The site on this target, an RNA-binding protein from Flavobacteriales, is mostly helical and mixes oily methionine and leucine side chains with charged ones. A binder has to cover the nonpolar surface without leaving the polar groups short of partners. The binder here is a nanobody, numbered sequentially along its chain rather than by an antibody scheme. All structures and effects on binding come from computer prediction, with nothing measured.

Target: MSSKNEYTIKDLIQKMLKSYQIEDKVQETELRQSWEKLMGSMIDKHTVQLAIKNEKLYLKVDSPVLRQELSYGKSLIIEKVNDHYGKAVIKDVVLR

Starting design: EVQLVESGGGLVQAGGSLRLSCVASGITSNLLFAAWYRQPPGNERDWVATILFGTTFYADSVKGRFTVSRDNAKNTLYLQMNSLEPEDTATYYCWDFLRNIWGQGTLVTVSS

Predicted complex (target, then binder):
């Protein structure tokens, strides 16, 4: 009951964490491939990094002016990304 | 349903000017986040200019020659094209970010 069940539960938790990491990676890769269609060529060109982690979309943008303009439209970005997936994948956008 | 209709294209001599219009119809068609693209004959669609909430952005090839403006009362986006070159020959499209829709395009031909 004790030590074997403890290791089995720990193994299940590790498998769940790896599954979430894989899912985030798959979604991130697919989103990067669709980014131009969703956001247009200009924003795609200036997006130097895109990552999904823990329901947050991290965007590194190499134009300070564009980064500021995107900060005004975070809710629109969230809506477009989630509509693309047909479900709530992200709930916040972090601009860097 | 929201529709975008471009107009103002035509034949113009090199060095000339044209103003394109993109009229949006629909309940929330203020074009706050929109862009102009162009497709040269036999080539892929290229980005020209983008207008966001308070700022405009331009492709390097059109900076200083093209100006985007917006008339919110008319739900109209404009592209003023000056000092036109034969390389500007293309079908010009307007794109709405919010609904991810395109207009039908308007042809601009610049002769040398």
């Amino acid at each position: 009951m004790s030590s074997k069940n403890e290791y089995t539960i720990k193994d299940l938790i590790q498998k769940m964490l790896k599954s979430y990491q894989i899912e985030d990676k798959v979604q991130e890769t697919e989103l990067r491939q669709s980014w131009e269609k969703l956001m247009g060529s200009m924003i795609d060109k200036h997006t130097v990094q895109l990552a999904i982690k823990n329901e947050k979309l991290y965007l590194k943008v190499d134009s300070p002016v564009l980064r500021q303009e995107l900060s005004y439209g975070k809710s629109l970005i969230i809506e477009k990304v989630n509509d693309h997936y047909g479900k709530a994948v992200i709930k916040d956008v972090v601009l860097r | 349903e929201v529709q975008l209709v471009e107009s103002g294209g035509g034949l113009v001599q090199a060095g000339g000017s044209l103003r394109l219009s993109c009229v949006a119809s629909g309940i929330t068609s203020n074009l706050l986040f929109a862009a102009w693209y162009r497709q040269p004959p036999g080539n892929e669609r290229d980005w020209v200019a983008t207008i966001l909430f308070g700022t405009t952005f331009y492709a390097d090839s059109v900076k200083g020659r093209f100006t985007v403006s917006r008339d919110n009362a008319k739900n109209t986006l404009y592209l003023q094209m000056n000092s036109l070159e034969p390389e500007d020959t293309a079908t010009y499209y307007c794109w709405d970010f919010l609904r991810n829709i395109w207009g039908q395009g308007t042809l601009v031909t610049v002769s040398s």

At the outset, the binder's CDR2 loop lies along the target helix from Val65 to Leu76. Its CDR3 loop meets the target's Met39, Gly40 and Lys80, while framework residues Tyr37 and Trp47 touch target Ser41 and Met42, respectively. This sequence is the first working design. Throughout, substituted residues belong to the binder and the residues they touch belong to the target.

The first design has tyrosine in place of Trp95, a CDR3 residue that rests on Met39 and Gly40. The substitution is expected to weaken the complex greatly, and no reliable pose emerges. Glycine leaves the target's backbone exposed, and the broad indole may cover that flat patch better than a single ring can.

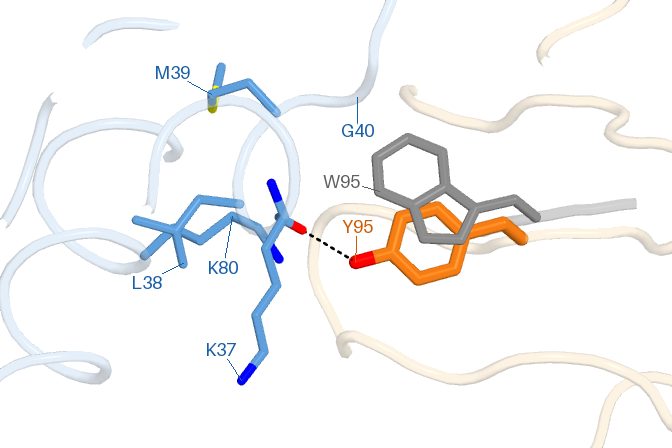
Tyrosine in place of Trp95 near target Met39 and Gly40, with the old side chain gray, the new one orange and target residues blue. Throughout, dashed lines are the polar contacts of just the one model drawn; the text counts only contacts that most of the models share.

Next comes asparagine in place of Leu52, which lies against Glu69 from CDR2. In this variant, predicted binding is far weaker than in the working design. The model cannot place the binder with confidence, so contacts offer no explanation, though an amide may suit the nonpolar stem of the glutamate poorly.

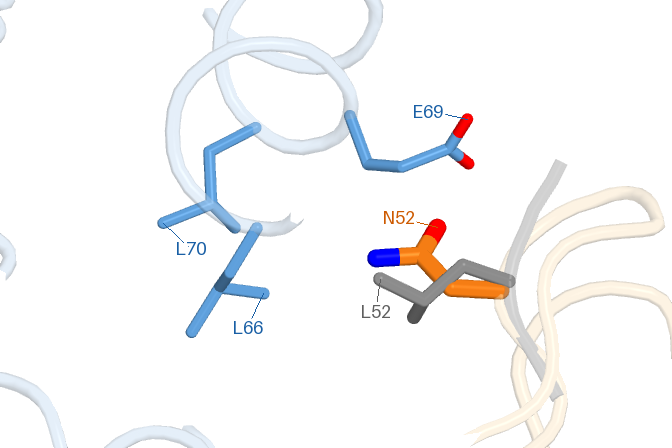
Asparagine in place of Leu52, overlaid on the earlier pose, with target Leu66, Glu69 and Leu70.

One design combines serine in place of Gly54, leucine in place of Phe57 and arginine in place of Asn100. The glycine's backbone hydrogen-bonds to Glu69, the phenylalanine covers Met42, Val65 and Leu66, and the asparagine grazes Lys37 and Lys80. Set against the working design, this is a much weaker predicted binder. Its pose is uncertain, and the three effects cannot be separated.

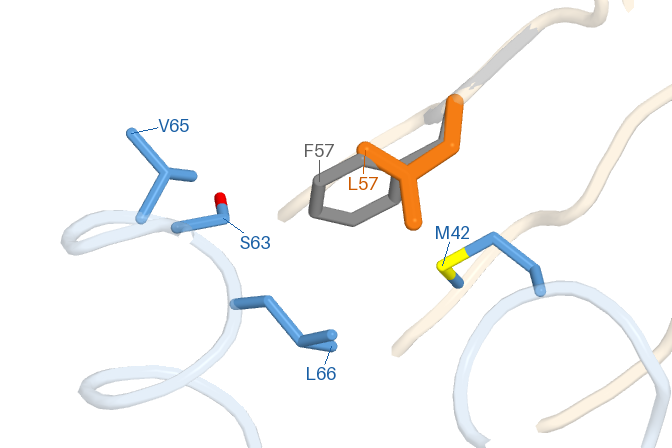
Leucine in place of Phe57, overlaid on the earlier pose, with target Met42, Val65 and Leu66.

In CDR3, methionine goes in place of Leu98, which only brushes Leu76. The substitution boosts predicted affinity. Met98 settles against Leu76 and Glu79, probably because its longer, unbranched chain reaches further along the helix, although the binder's Phe33 loses contact with Ile43. This becomes the working design.

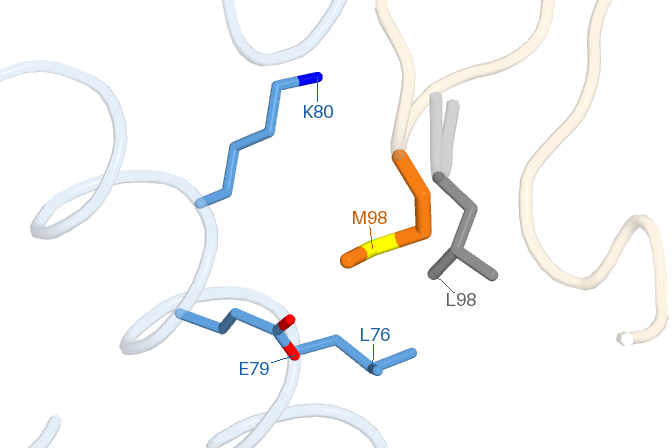
Methionine in place of Leu98, with target Leu76, Glu79 and Lys80.

Tryptophan then goes in place of Phe53, whose ring lies over Tyr72, Gly73 and Leu76 while its backbone hydrogen-bonds to Glu69. When it is introduced, modelled binding weakens sharply. Trp53 touches only Glu69, without the hydrogen bond, and the binder's Trp95 leaves Leu38. The larger ring seems unable to seat itself among these particular neighbours.

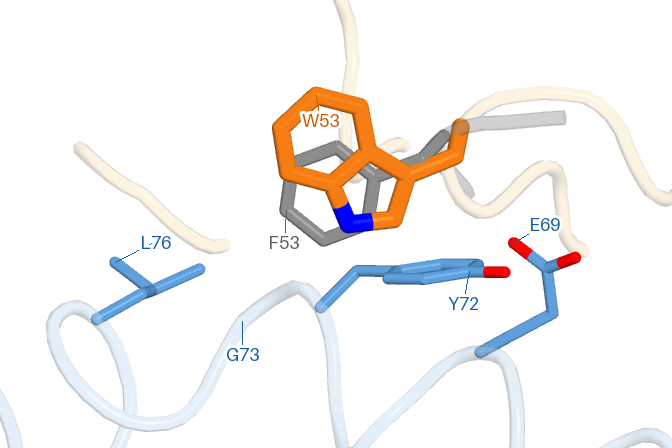
Tryptophan in place of Phe53, with target Glu69, Tyr72, Gly73 and Leu76.

Another design puts proline in place of Leu52, the leucine against Glu69. Its predicted grip is far looser than before, with no trustworthy pose. Proline restricts the backbone and removes an amide hydrogen, which could distort the stretch of CDR2 that binds the glutamate.

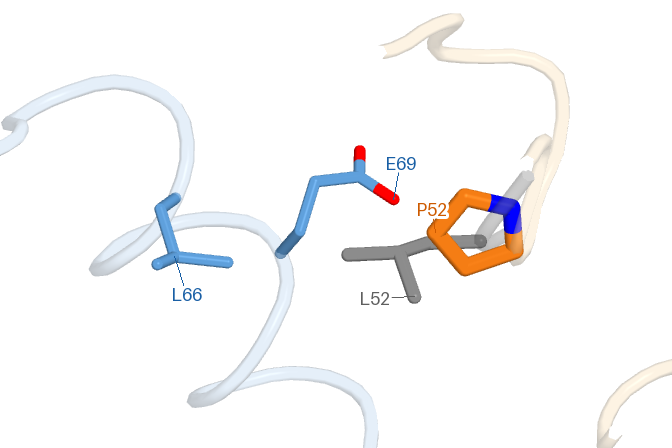
Proline in place of Leu52, overlaid on the earlier pose, with target Leu66 and Glu69.

The next design has tyrosine in place of both Phe53 and Gly54, the backbone partners of Glu69, and serine in place of Phe97, which leans on Met39 and Lys80. Together they are expected to leave the complex about as strong. Both tyrosines keep the backbone bonds and touch Tyr72, though position 53 gives up Leu76. Ser97 keeps a backbone bond to Lys80 and exchanges its packing for a hydrogen bond to the backbone of Leu38, while the binder's Phe33 picks up Met39 and Leu70. Gains and losses may cancel, and the working design stands.

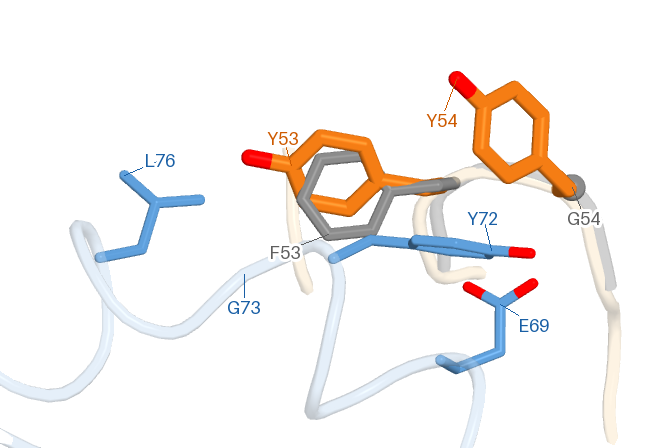
Tyrosine in place of Phe53 and Gly54, with target Glu69, Tyr72, Gly73 and Leu76.

Three CDR2 residues around Glu69 change together: phenylalanine in place of Leu52, lysine in place of Phe53 and valine in place of Thr55, which also touches Val65. In this variant, the computed association is far weaker. No dependable pose is found. Valine cannot reproduce threonine's hydrogen bond to Glu69, but that is only one possible cause.

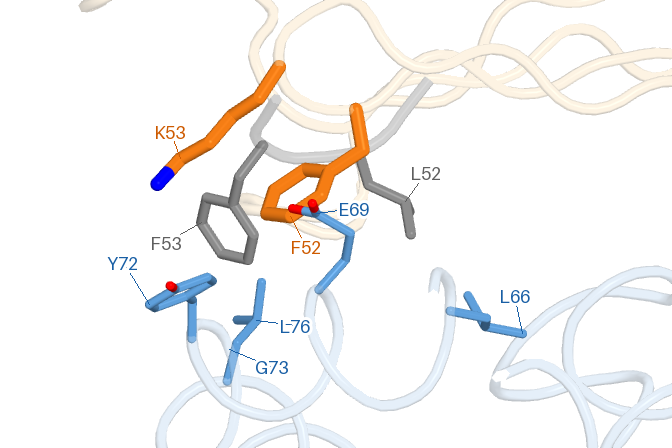
Phenylalanine in place of Leu52 and lysine in place of Phe53, with target Glu69, Tyr72 and Leu76.

Leucine in place of Phe33, a CDR1 residue just grazing Leu70, now accompanies tryptophan in place of Phe53 and glutamine in place of Gly54, both backbone-bonded to Glu69. Compared with the working design, this is a stronger predicted binder, and it is carried forward. Trp53 keeps its backbone bond and spans Glu69, Tyr72, Gly73 and Leu76. Gln54 adds contact with Tyr72, Leu33 skims Leu76, and the binder's Thr55 and Phe57 make new contacts with Glu69. Since tryptophan alone fares badly, its fit apparently depends on one or both companions; perhaps the smaller Leu33 makes room.

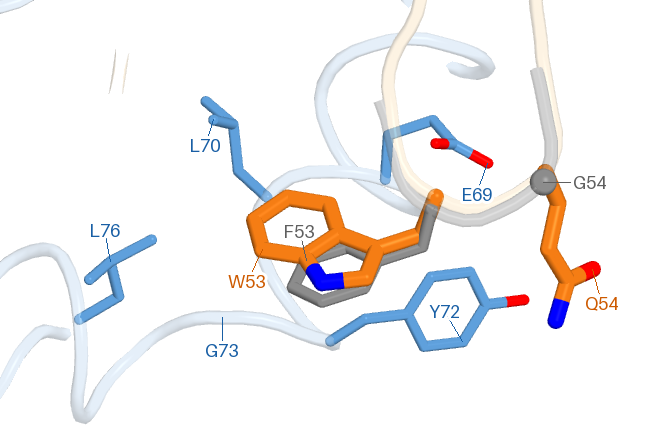
Tryptophan in place of Phe53 and glutamine in place of Gly54, with target Glu69, Tyr72, Gly73 and Leu76.

Leucine in place of Phe57 appears on its own, replacing a ring that now touches Met42, Val65, Leu66 and Glu69. The substitution compromises predicted affinity. Leu57 reaches only Met42, and the binder's Thr55 loses Val65 and a hydrogen bond to Glu69. Leucine is probably too small to bridge this patch.

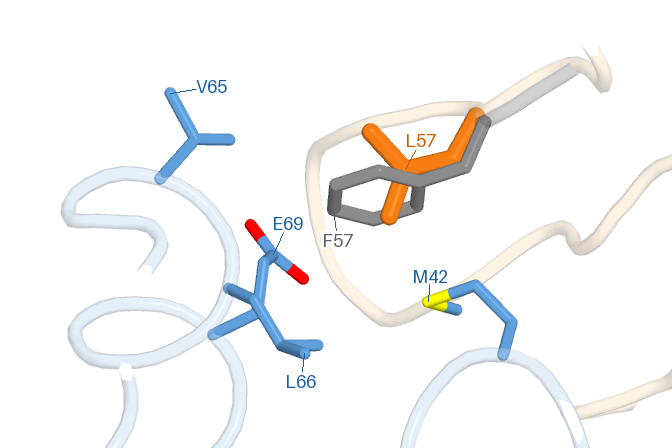
Leucine in place of Phe57, with target Met42, Val65, Leu66 and Glu69.

Tyrosine goes in place of Phe97, which currently contacts Met39, Leu76 and Lys80. With it, modelled binding is essentially unchanged. Tyr97 retains Met39 and the backbone bond to Lys80, and touches Ile43 instead of Leu76. The hydroxyl finds no evident partner, and phenylalanine stays.

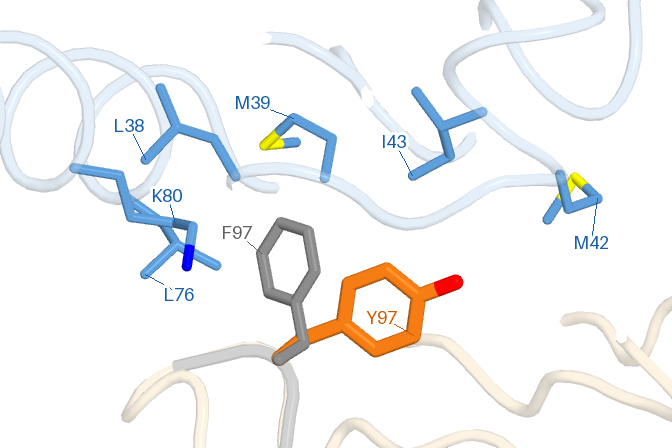
Tyrosine in place of Phe97, with target Met39, Ile43, Leu76 and Lys80.

A further design has tyrosine in place of Leu33, at the edge of Leu76; isoleucine in place of Thr50, on Met42; and leucine in place of Phe97, among Met39, Leu76 and Lys80. Its predicted hold is much looser than before. Yet Tyr33 meets Leu76, Ile50 keeps Met42, and Leu97 keeps Met39, Leu76 and the backbone bond. Some packing is lost, on Lys80 and between binder Tyr37 and target Ser41, but the contacts hardly explain so large a drop.

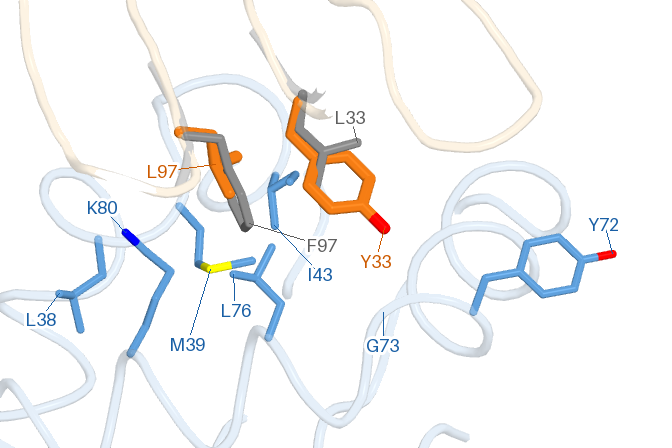
Leucine in place of Phe97 and tyrosine in place of Leu33, with target Met39, Leu76 and Lys80.

Histidine goes in place of Gln54, which touches Tyr72 and bonds to Glu69 through its backbone. This is expected to strengthen the complex. His54 keeps both contacts and adds a side-chain hydrogen bond to Glu69, while the binder's Phe97 gains Ile43. Imidazole plausibly suits this spot by offering a donor to the carboxylate and a flat ring to the tyrosine. This becomes the working design.

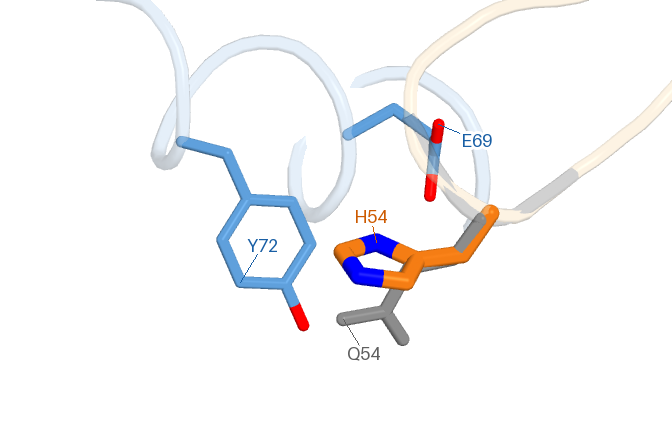
Histidine in place of Gln54, with target Glu69 and Tyr72.

The following design has glycine in place of Leu52, proline in place of Trp53 and serine in place of Thr55. All three old residues touch Glu69, and the tryptophan extends to Leu76. In this variant, predicted binding is far weaker. Ser55 preserves its hydrogen bonds, but Gly52 and Pro53 scarcely reach the glutamate. Lost helix coverage and the missing backbone bond at 53 are likely contributors, though neither is isolated.

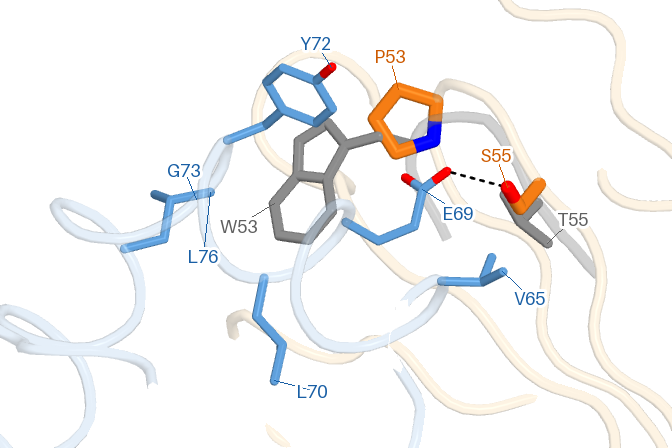
Proline in place of Trp53 and serine in place of Thr55, with target Val65, Glu69, Tyr72 and Leu76.

Lysine alone goes in place of Trp53, the ring spread over Glu69, Tyr72, Gly73 and Leu76. Relative to the working design, the variant is a weaker predicted binder. Lys53 keeps only the backbone bond, and the binder's Phe97 loses Ile43 and Leu76. Despite the nearby glutamate, a positive charge seems a poor exchange for a well-seated ring.

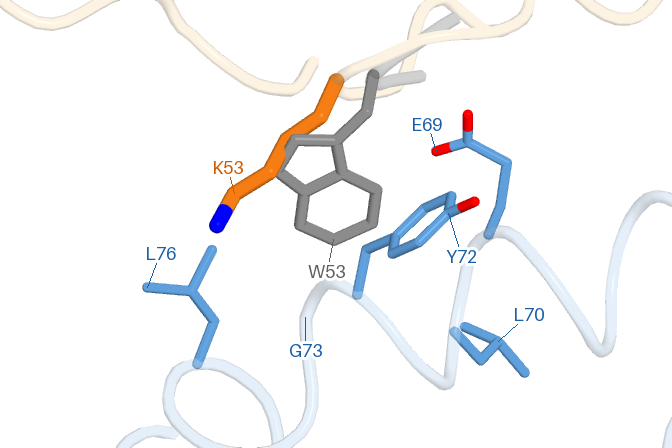
Lysine in place of Trp53, with target Glu69, Tyr72, Gly73 and Leu76.

Isoleucine goes in place of Phe57, the ring on Met42, Val65, Leu66 and Glu69. The substitution lowers computed affinity. Ile57 holds only Met42 and Leu66, and the binder's Thr55 loses Val65 and its backbone bond to Glu69. As with leucine, being hydrophobic appears insufficient without the breadth of a ring.

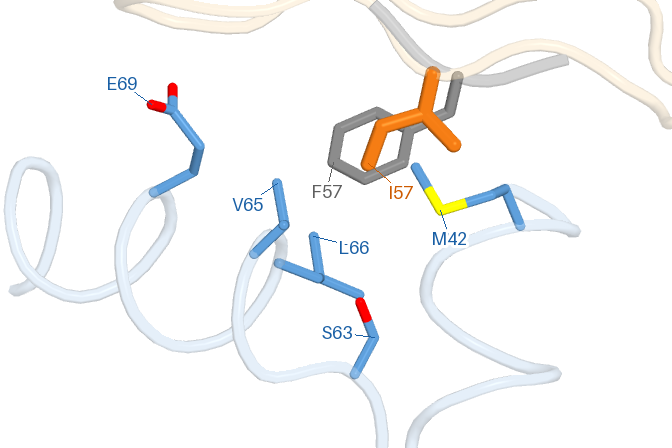
Isoleucine in place of Phe57, with target Met42, Val65, Leu66 and Glu69.

Arginine goes in place of Thr50, a small CDR2 residue against Met42. When it enters the working design, predicted binding falls steeply and the pose becomes unreliable. A long, charged side chain probably finds neither room nor a partner beside the methionine.

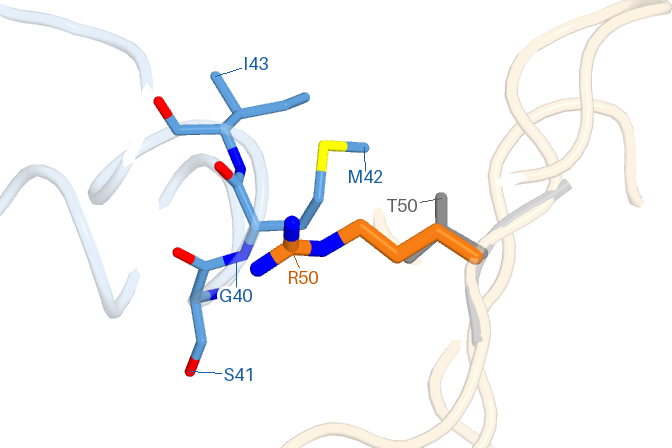
Arginine in place of Thr50, overlaid on the earlier pose, with target Ser41, Met42 and Ile43.

Threonine goes in place of Leu52, still resting on Glu69. The modelled grip is about as tight as before. Thr52 both touches and hydrogen-bonds to the glutamate, but the binder's Trp53 loses Leu76, and its Thr55 loses Val65 and a backbone bond. These changes may offset each other, and leucine stays. Polarity alone therefore cannot explain the earlier asparagine result; shape probably matters too.

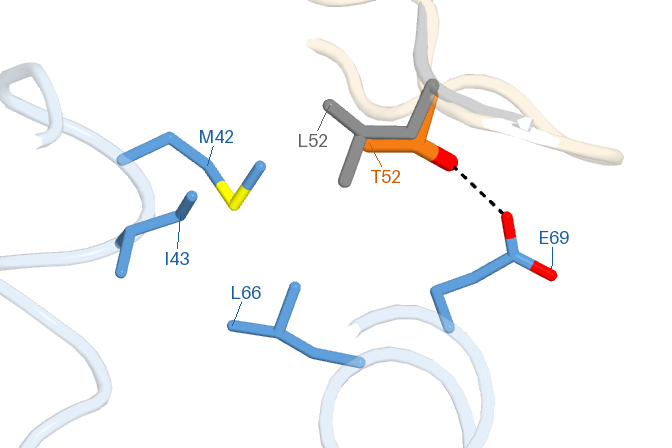
Threonine in place of Leu52, with target Met42, Leu66 and Glu69.

Tryptophan goes in place of Phe57, which bridges Met42, Val65, Leu66 and Glu69. This is expected to leave the strength of the complex essentially unchanged. Trp57 covers the first three, supporting the inference that an aromatic face matters here. The extra bulk brings no apparent benefit, so phenylalanine is retained.

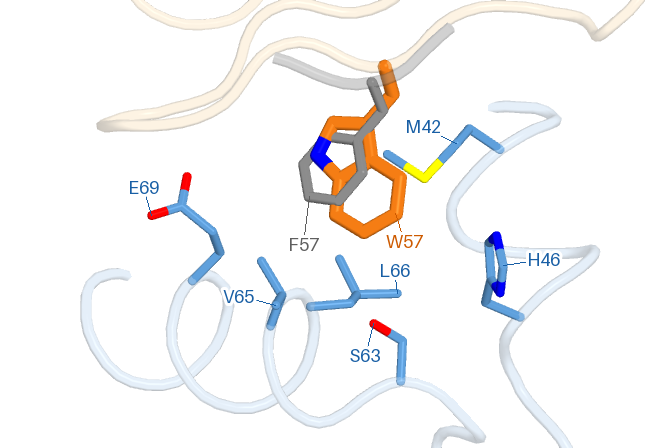
Tryptophan in place of Phe57, with target Met42, Val65, Leu66 and Glu69.

The best design overall carries leucine in place of Phe33, tryptophan in place of Phe53, histidine in place of Gly54 and methionine in place of Leu98. It is predicted to bind far better than the start, with a confidently modelled interface.

Final design: EVQLVESGGGLVQAGGSLRLSCVASGITSNLLLAAWYRQPPGNERDWVATILWHTTFYADSVKGRFTVSRDNAKNTLYLQMNSLEPEDTATYYCWDFMRNIWGQGTLVTVSS

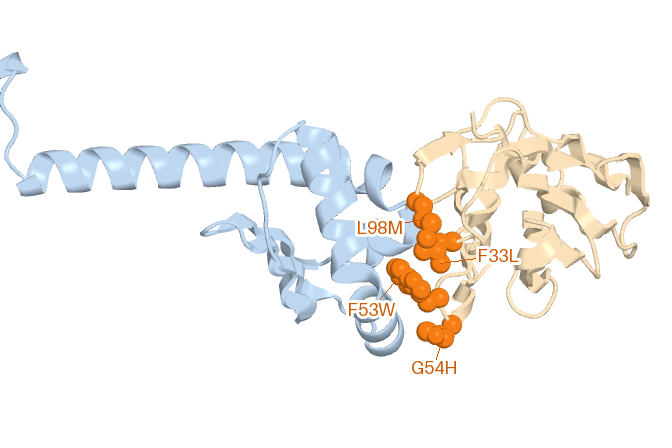
The whole final complex, with the target pale blue, the binder pale orange and side chains that differ from the start as orange spheres.

Against this target, the predictions favor a CDR2 that surrounds the target's Glu69 with backbone hydrogen bonds from binder positions 53 to 55 and side-chain bonds from His54 and Thr55. They favor a ring at 53 over the target's Tyr72, Gly73 and Leu76, with tryptophan helpful only in the company of changes at 33 and 54. Position 57 prefers phenylalanine or tryptophan across the target's Met42, Val65 and Leu66, and position 52 accepts leucine or threonine. In CDR3, they favor tryptophan at 95 over the target's Met39 and Gly40, and methionine at 98 against its Leu76. Position 97 accepts phenylalanine or tyrosine, keeping a backbone bond to the target's Lys80.

The predictions argue against arginine at 50, asparagine or proline at 52, lysine at 53, branched aliphatic side chains at 57 and tyrosine at 95.